# A nanobody against the helix and strand edge of Mesoterricola thioredoxin

This site on thioredoxin from Mesoterricola posed a problem of mixed chemistry. Nonpolar side chains lay beside exposed backbone groups and two arginines, so a binder had to cover greasy surface while accommodating hydrogen-bonding groups and positive charge. All structures and binding outcomes described here were computed, and none was measured in an assay.

Target sequence: MSTPFPAVDDATFREAVASGTTLVDVWAPWCGACRTLGATLQQLAPALDPALKVVQLDSEANPATAAALGVLALPTLLLFRDGALVGRRVGALGRQGILAFVAGD

Starting nanobody: QVQLQESGGGLVQAGGSLRLSCAASGRTDHILTMGWFRQAPGKEREFVAAVEFIYDSTYYADSVKGRFTISRDNAKNTVFLQMNSLKPEDTAVYYCAGSISINDVEDESKYPYWGKGTQVTVSS

Numbering is sequential along each chain and follows no antibody scheme. In the starting model, the binder's CDR1 placed D29 in a salt bridge with target R88, H30 against target L85 and L32 against target F80. In CDR2, E52 paired with target R14, while I54 and Y55 rested on the helix carrying target F13 and R14. CDR3 residues I100 to N103 followed the target's loop and strand from D82 to L85 and also reached that helix. Each design made one substitution in the binder, starting from the best design so far.

## CDR3 along the target's loop and strand

For the S101W variant in CDR3, predicted affinity fell far below that of the starting design. Serine had rested against target A84, and with tryptophan the model could not place the binder with confidence. The binder residues on either side formed backbone hydrogen bonds with the target, so the chains probably ran too close here to admit an indole ring.

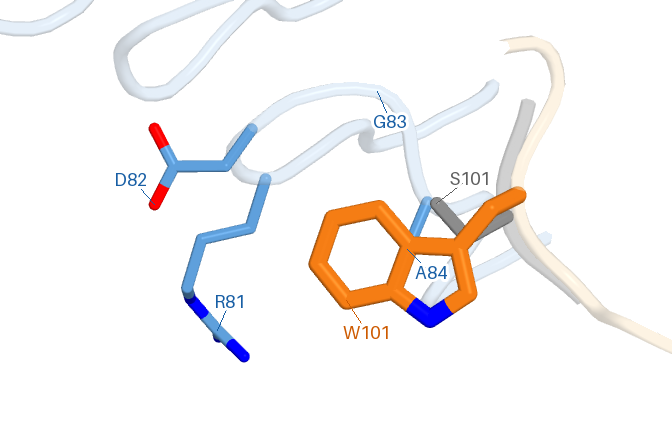
S101W is shown near target R81, D82, G83 and A84, with the old side chain in gray, the new one in orange and the target's residues in blue. The close-ups each come from a single predicted structure, whose polar contacts are dashed; only those that persist from model to model count as bonds in the text.

The next design carried N103H, also in CDR3, and its predicted binding worsened sharply. Asparagine had hydrogen-bonded to the backbone of target A18 and D82, bridging the helix and the loop. The histidine variant yielded no reliable complex. Histidine can also donate hydrogen bonds, but its ring may have been unable to reproduce the geometry of the small amide.

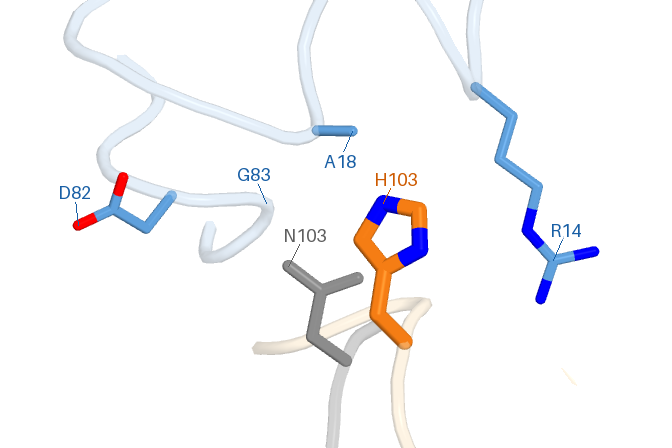
N103H is shown with target R14, A18, D82 and G83.

## CDR2 and CDR1 across the helix and strands

The computed verdict on Y55D, in CDR2, was a gain in binding. Tyrosine had lain against target R14 and hydrogen-bonded to the backbone of target D10 and A11, whereas aspartate only grazed R14. Elsewhere, binder I102 gained packing against target A18, and binder H30 lost its packing against target L85. A negative charge near the arginine may have helped, as may the removal of a bulky ring, but the contacts did not settle the cause. Y55D was carried forward.

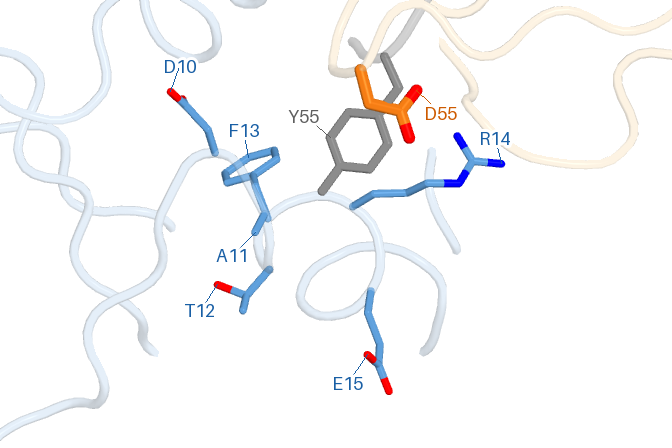
Y55D is shown beside the target stretch from D10 to E15.

H30N, in CDR1, was a predicted improvement on the best design so far. Histidine had by then been making only glancing contact with target L85 and R88. Asparagine settled against L85 and formed a hydrogen bond with R88. Its compact amide offers an oxygen to the donors of an arginine, which plausibly suited this spot. H30N was kept alongside Y55D.

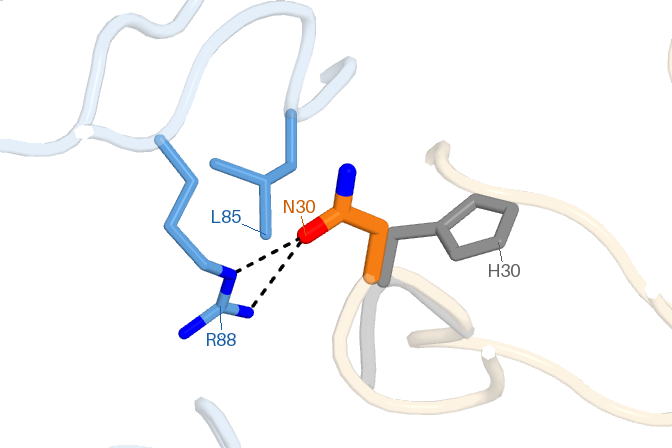
H30N is shown with target L85 and R88.

According to the model, R27Y in CDR1 probably left recognition of the target intact. The binder's arginine had made no persistent contact, and tyrosine merely brushed target R88, while binder D29 lost its packing and salt bridge with R88. Either that bridge contributed little or something offset its loss, perhaps the removal of a nearby positive charge. The substitution was not adopted.

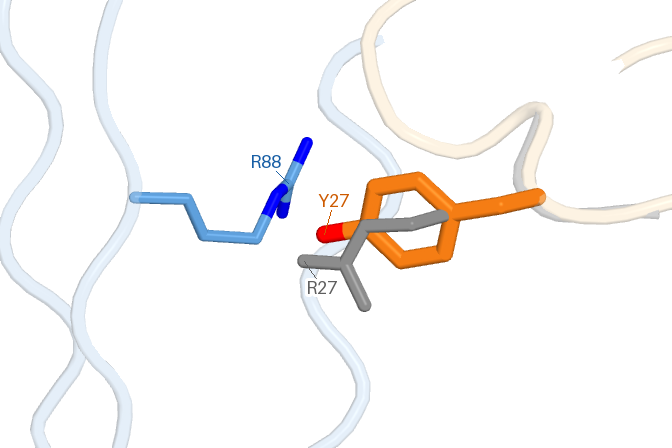
R27Y is shown near target R88.

With L32E in CDR1, predicted affinity dropped steeply relative to the best design so far. Leucine had packed against the ring of target F80, and the glutamate variant had no dependable binding pose. A carboxylate on this nonpolar surface would have to shed water without gaining a charged partner, a likely source of the loss.

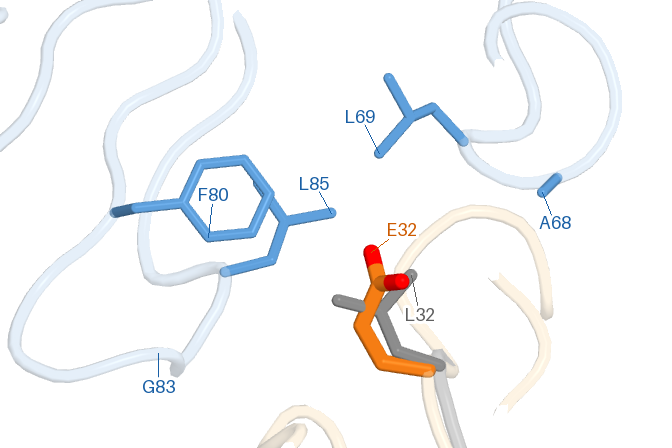
L32E is laid onto the earlier design's pose, with target A68, L69, F80, G83 and L85.

## Around the helix carrying target R14

For N103Y in CDR3, the modelled consequence was much weaker binding. Tyrosine packed against target R14, A18 and G83, but gave up the asparagine's hydrogen bonds to the backbone of target A18 and D82. Binder I102 also lost its contact with A18. Together with the histidine result, this suggested that the position needed a small polar group bridging the backbone, and that ring packing was a poor replacement.

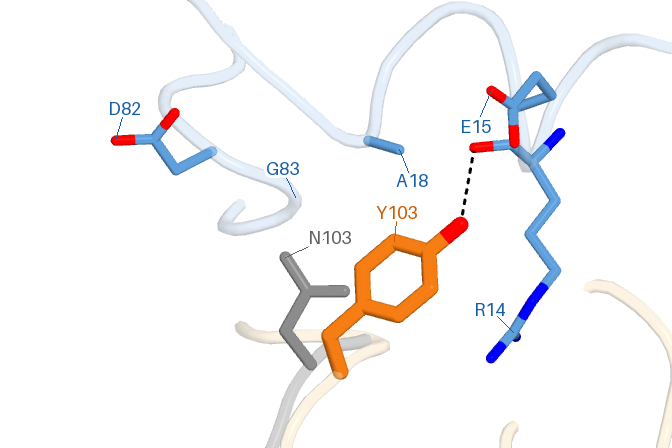
N103Y is shown with target R14, E15, A18, D82 and G83.

The prediction for I102F, its CDR3 neighbour, was a large loss of binding. Isoleucine had nestled against target R14, A18 and G83, with its backbone hydrogen-bonded to R14 and G83. Phenylalanine kept that packing and the bond to G83, and even reached target V17, but the bond to R14 disappeared. The larger ring may have shifted the arginine or the binder loop at a cost greater than the added contact could repay.

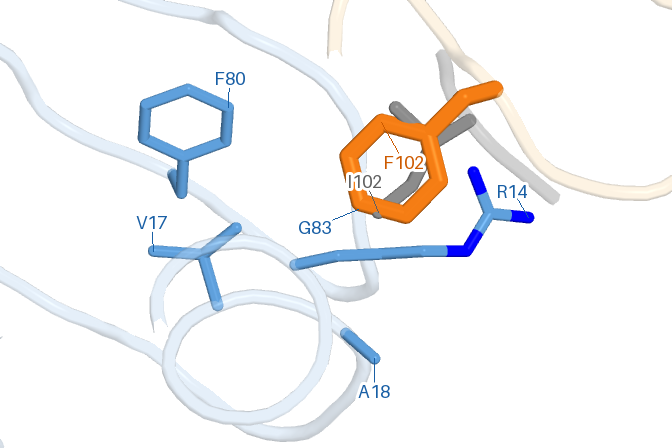
I102F is shown with target R14, V17, A18, F80 and G83.

I54D, in CDR2, was computed to be a major regression from the best design so far. Isoleucine had been packing against target F13 and L69. Aspartate left both and formed a salt bridge with target R14, while binder I102 lost its backbone hydrogen bond to R14 and its packing against target A18. The new ion pair apparently could not make up for uncovering nonpolar surface and loosening CDR3.

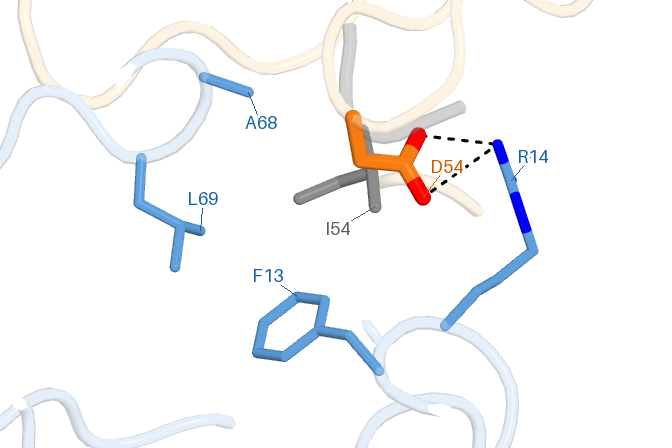
I54D is shown with target F13, R14, A68 and L69.

## The strand edge and the nonpolar patch

The model indicated that N30Y, in CDR1, probably left recognition about where it was. Asparagine had touched target L85 and hydrogen-bonded to R88. Tyrosine spread along target L85, V86, G87 and R88 and bonded to the backbone of R88. Both residues thus combined packing with a hydrogen bond, and the wider footprint brought no evident benefit. The binder kept N30.

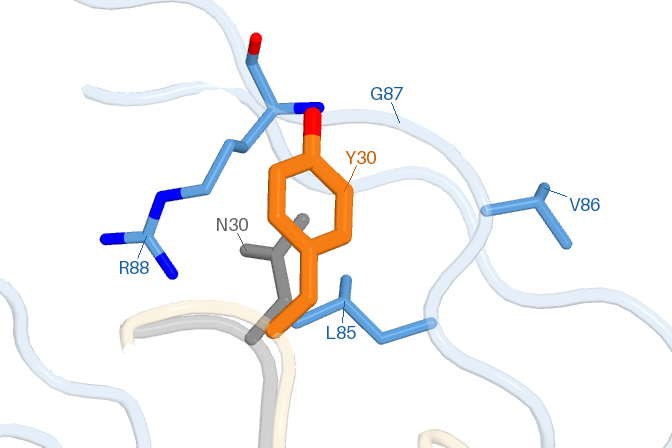
N30Y is shown along target L85, V86, G87 and R88.

For the I54Y variant in CDR2, expected affinity fell far below that of the best design so far. Tyrosine retained contact with target F13, added packing against R14 and hydrogen-bonded to the backbone of target D10. However, it lost the isoleucine's contact with target L69, and binder I102 again came away from target A18. Aspartate had shared both losses, suggesting that a compact nonpolar side chain spanning F13 and L69 helped seat the binder.

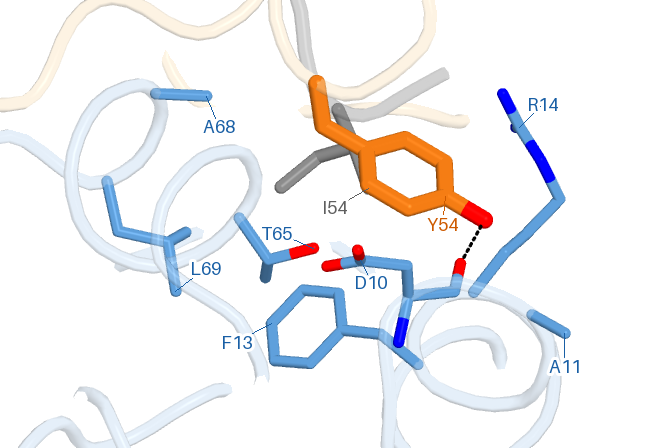
I54Y is shown among target D10, A11, F13, R14, T65, A68 and L69.

When I100V was made in CDR3, predicted binding held. Valine, shorter by one carbon, lost the isoleucine's packing against target A84 but preserved the main-chain hydrogen bond with target L85. That small patch of side-chain contact therefore seemed dispensable. With no gain from the change, the binder retained I100.

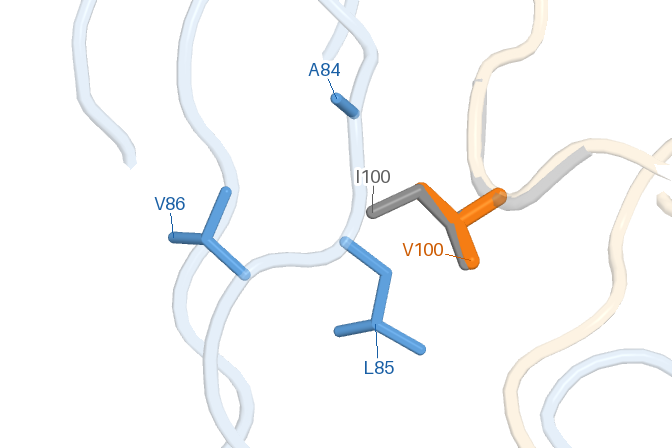
I100V is shown with target A84, L85 and V86.

The computed result for L32R, in CDR1, was a severe loss of binding. Where leucine had covered target F80, arginine left the model without a trustworthy arrangement of the two proteins. Both charges had now fared badly here, which pointed to a need for nonpolar packing, although the length of arginine may have added crowding.

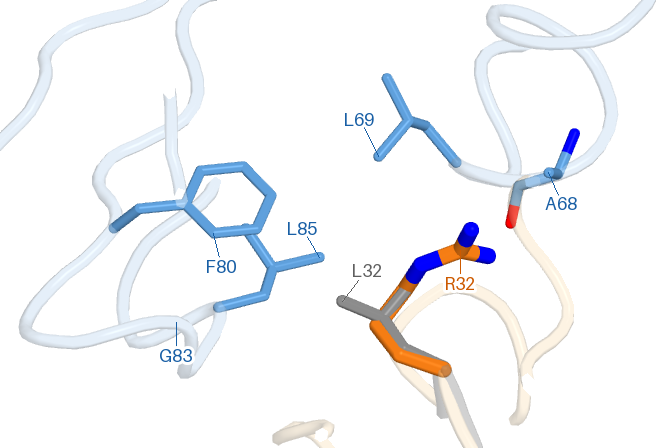
L32R is laid onto the earlier design's pose, with target A68, L69, F80, G83 and L85.

## The target's arginines and the adjoining strand

D55L, in CDR2, was a predicted improvement on the best design so far. In that design, which included H30N, aspartate had formed a salt bridge with target R14. Leucine replaced the bridge with packing against R14, and binder I54 gained contact with the same residue. Arginine has a hydrocarbon stem as well as a charged tip. With binder E52 already pairing with the charge, nonpolar cover may have been worth more than a second carboxylate. D55L was carried forward.

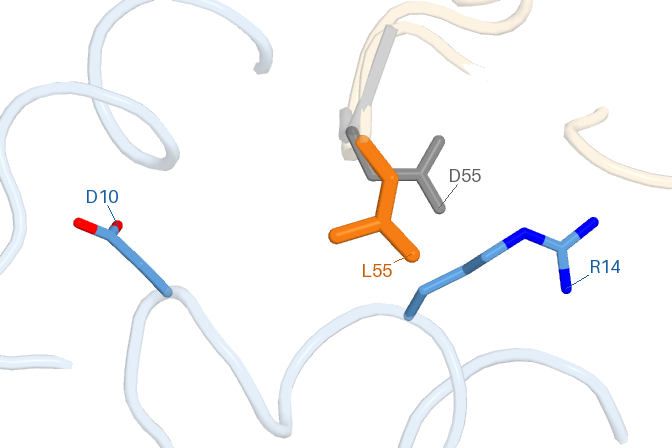
D55L is shown with target D10 and R14.

By the model's estimate, I100W in CDR3 probably impaired recognition of the target. Tryptophan kept the packing against target A84 and the main-chain bond with L85, and added packing against L85, but binder I102 lost contact with target A18. Since valine had been tolerated here, the likelier trouble was excess bulk nudging CDR3 away from the helix.

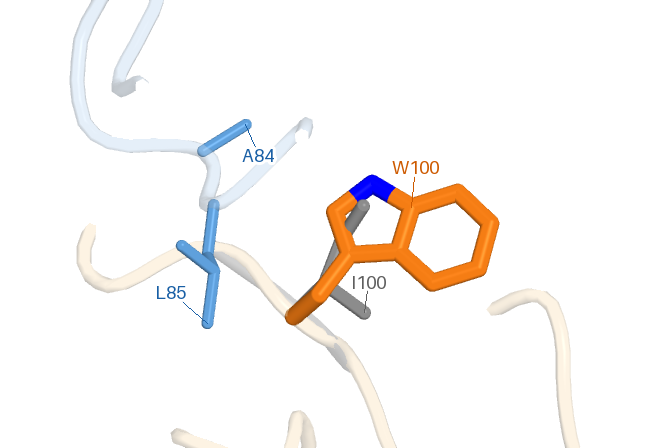
I100W is shown with target A84 and L85.

With N30K in CDR1, predicted affinity fell relative to the best design so far. Asparagine's packing against target L85 and hydrogen bond to R88 gave way to faint contacts with target L85, V86 and R88. Lysine's charged amine cannot accept a hydrogen bond and may have been repelled by the arginine. Like histidine, it lacked the bond to R88 that asparagine and tyrosine had each made.

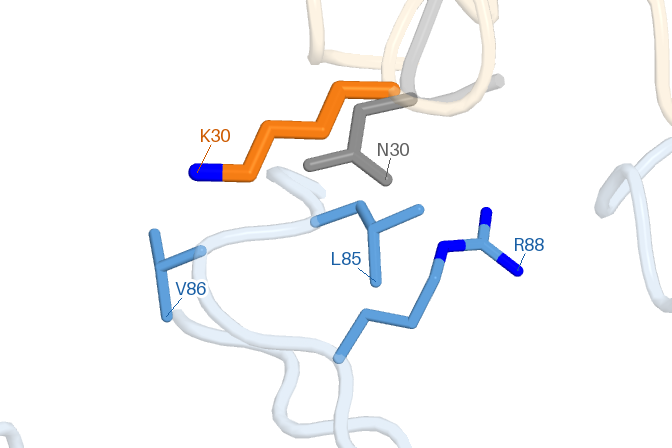
N30K is shown with target L85, V86 and R88.

## The whole interface

The best design overall differed from the start by H30N and Y55L, the latter reached by way of aspartate. It was predicted to bind far better than the starting nanobody, and its interface was modelled with confidence.

Final sequence: QVQLQESGGGLVQAGGSLRLSCAASGRTDNILTMGWFRQAPGKEREFVAAVEFILDSTYYADSVKGRFTISRDNAKNTVFLQMNSLKPEDTAVYYCAGSISINDVEDESKYPYWGKGTQVTVSS

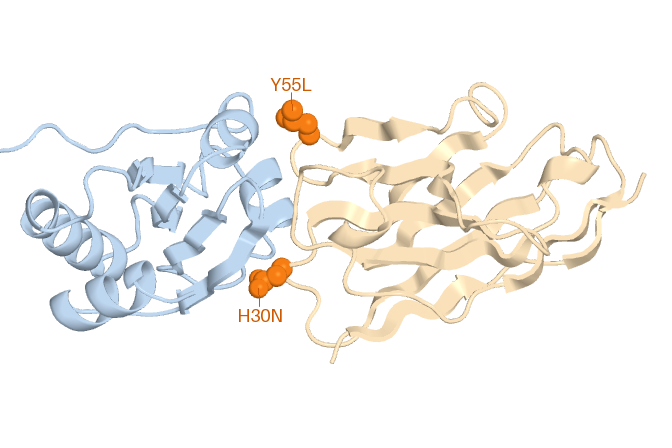
The final complex is shown with the target in pale blue, the binder in pale orange and the side chains that differ from the start as orange spheres.

The predictions favored a CDR3 lying close against the target, with main-chain hydrogen bonds from binder I100 and I102 to target L85 and G83. That arrangement went with isoleucine or valine at binder position 100, a small serine at 101, isoleucine at 102, and asparagine at 103 to bridge the backbone of target A18 and D82. Every aromatic substitution tried in this stretch lowered predicted binding, even when it added contacts.

On the nonpolar patch, the predictions favored medium-sized aliphatic side chains, with binder L32 against target F80 and L85, and binder I54 against target F13 and L69. Target R14 was best served by the salt bridge from binder E52 together with leucine packing from position 55. Near target R88, which binder D29 also engaged, position 30 did best with a neutral side chain that both packed and hydrogen-bonded, either asparagine or tyrosine. The binder changes to avoid, on these predictions, were charge at 32, an acid or a large ring at 54, positive charge at 30, and added bulk from 100 to 103.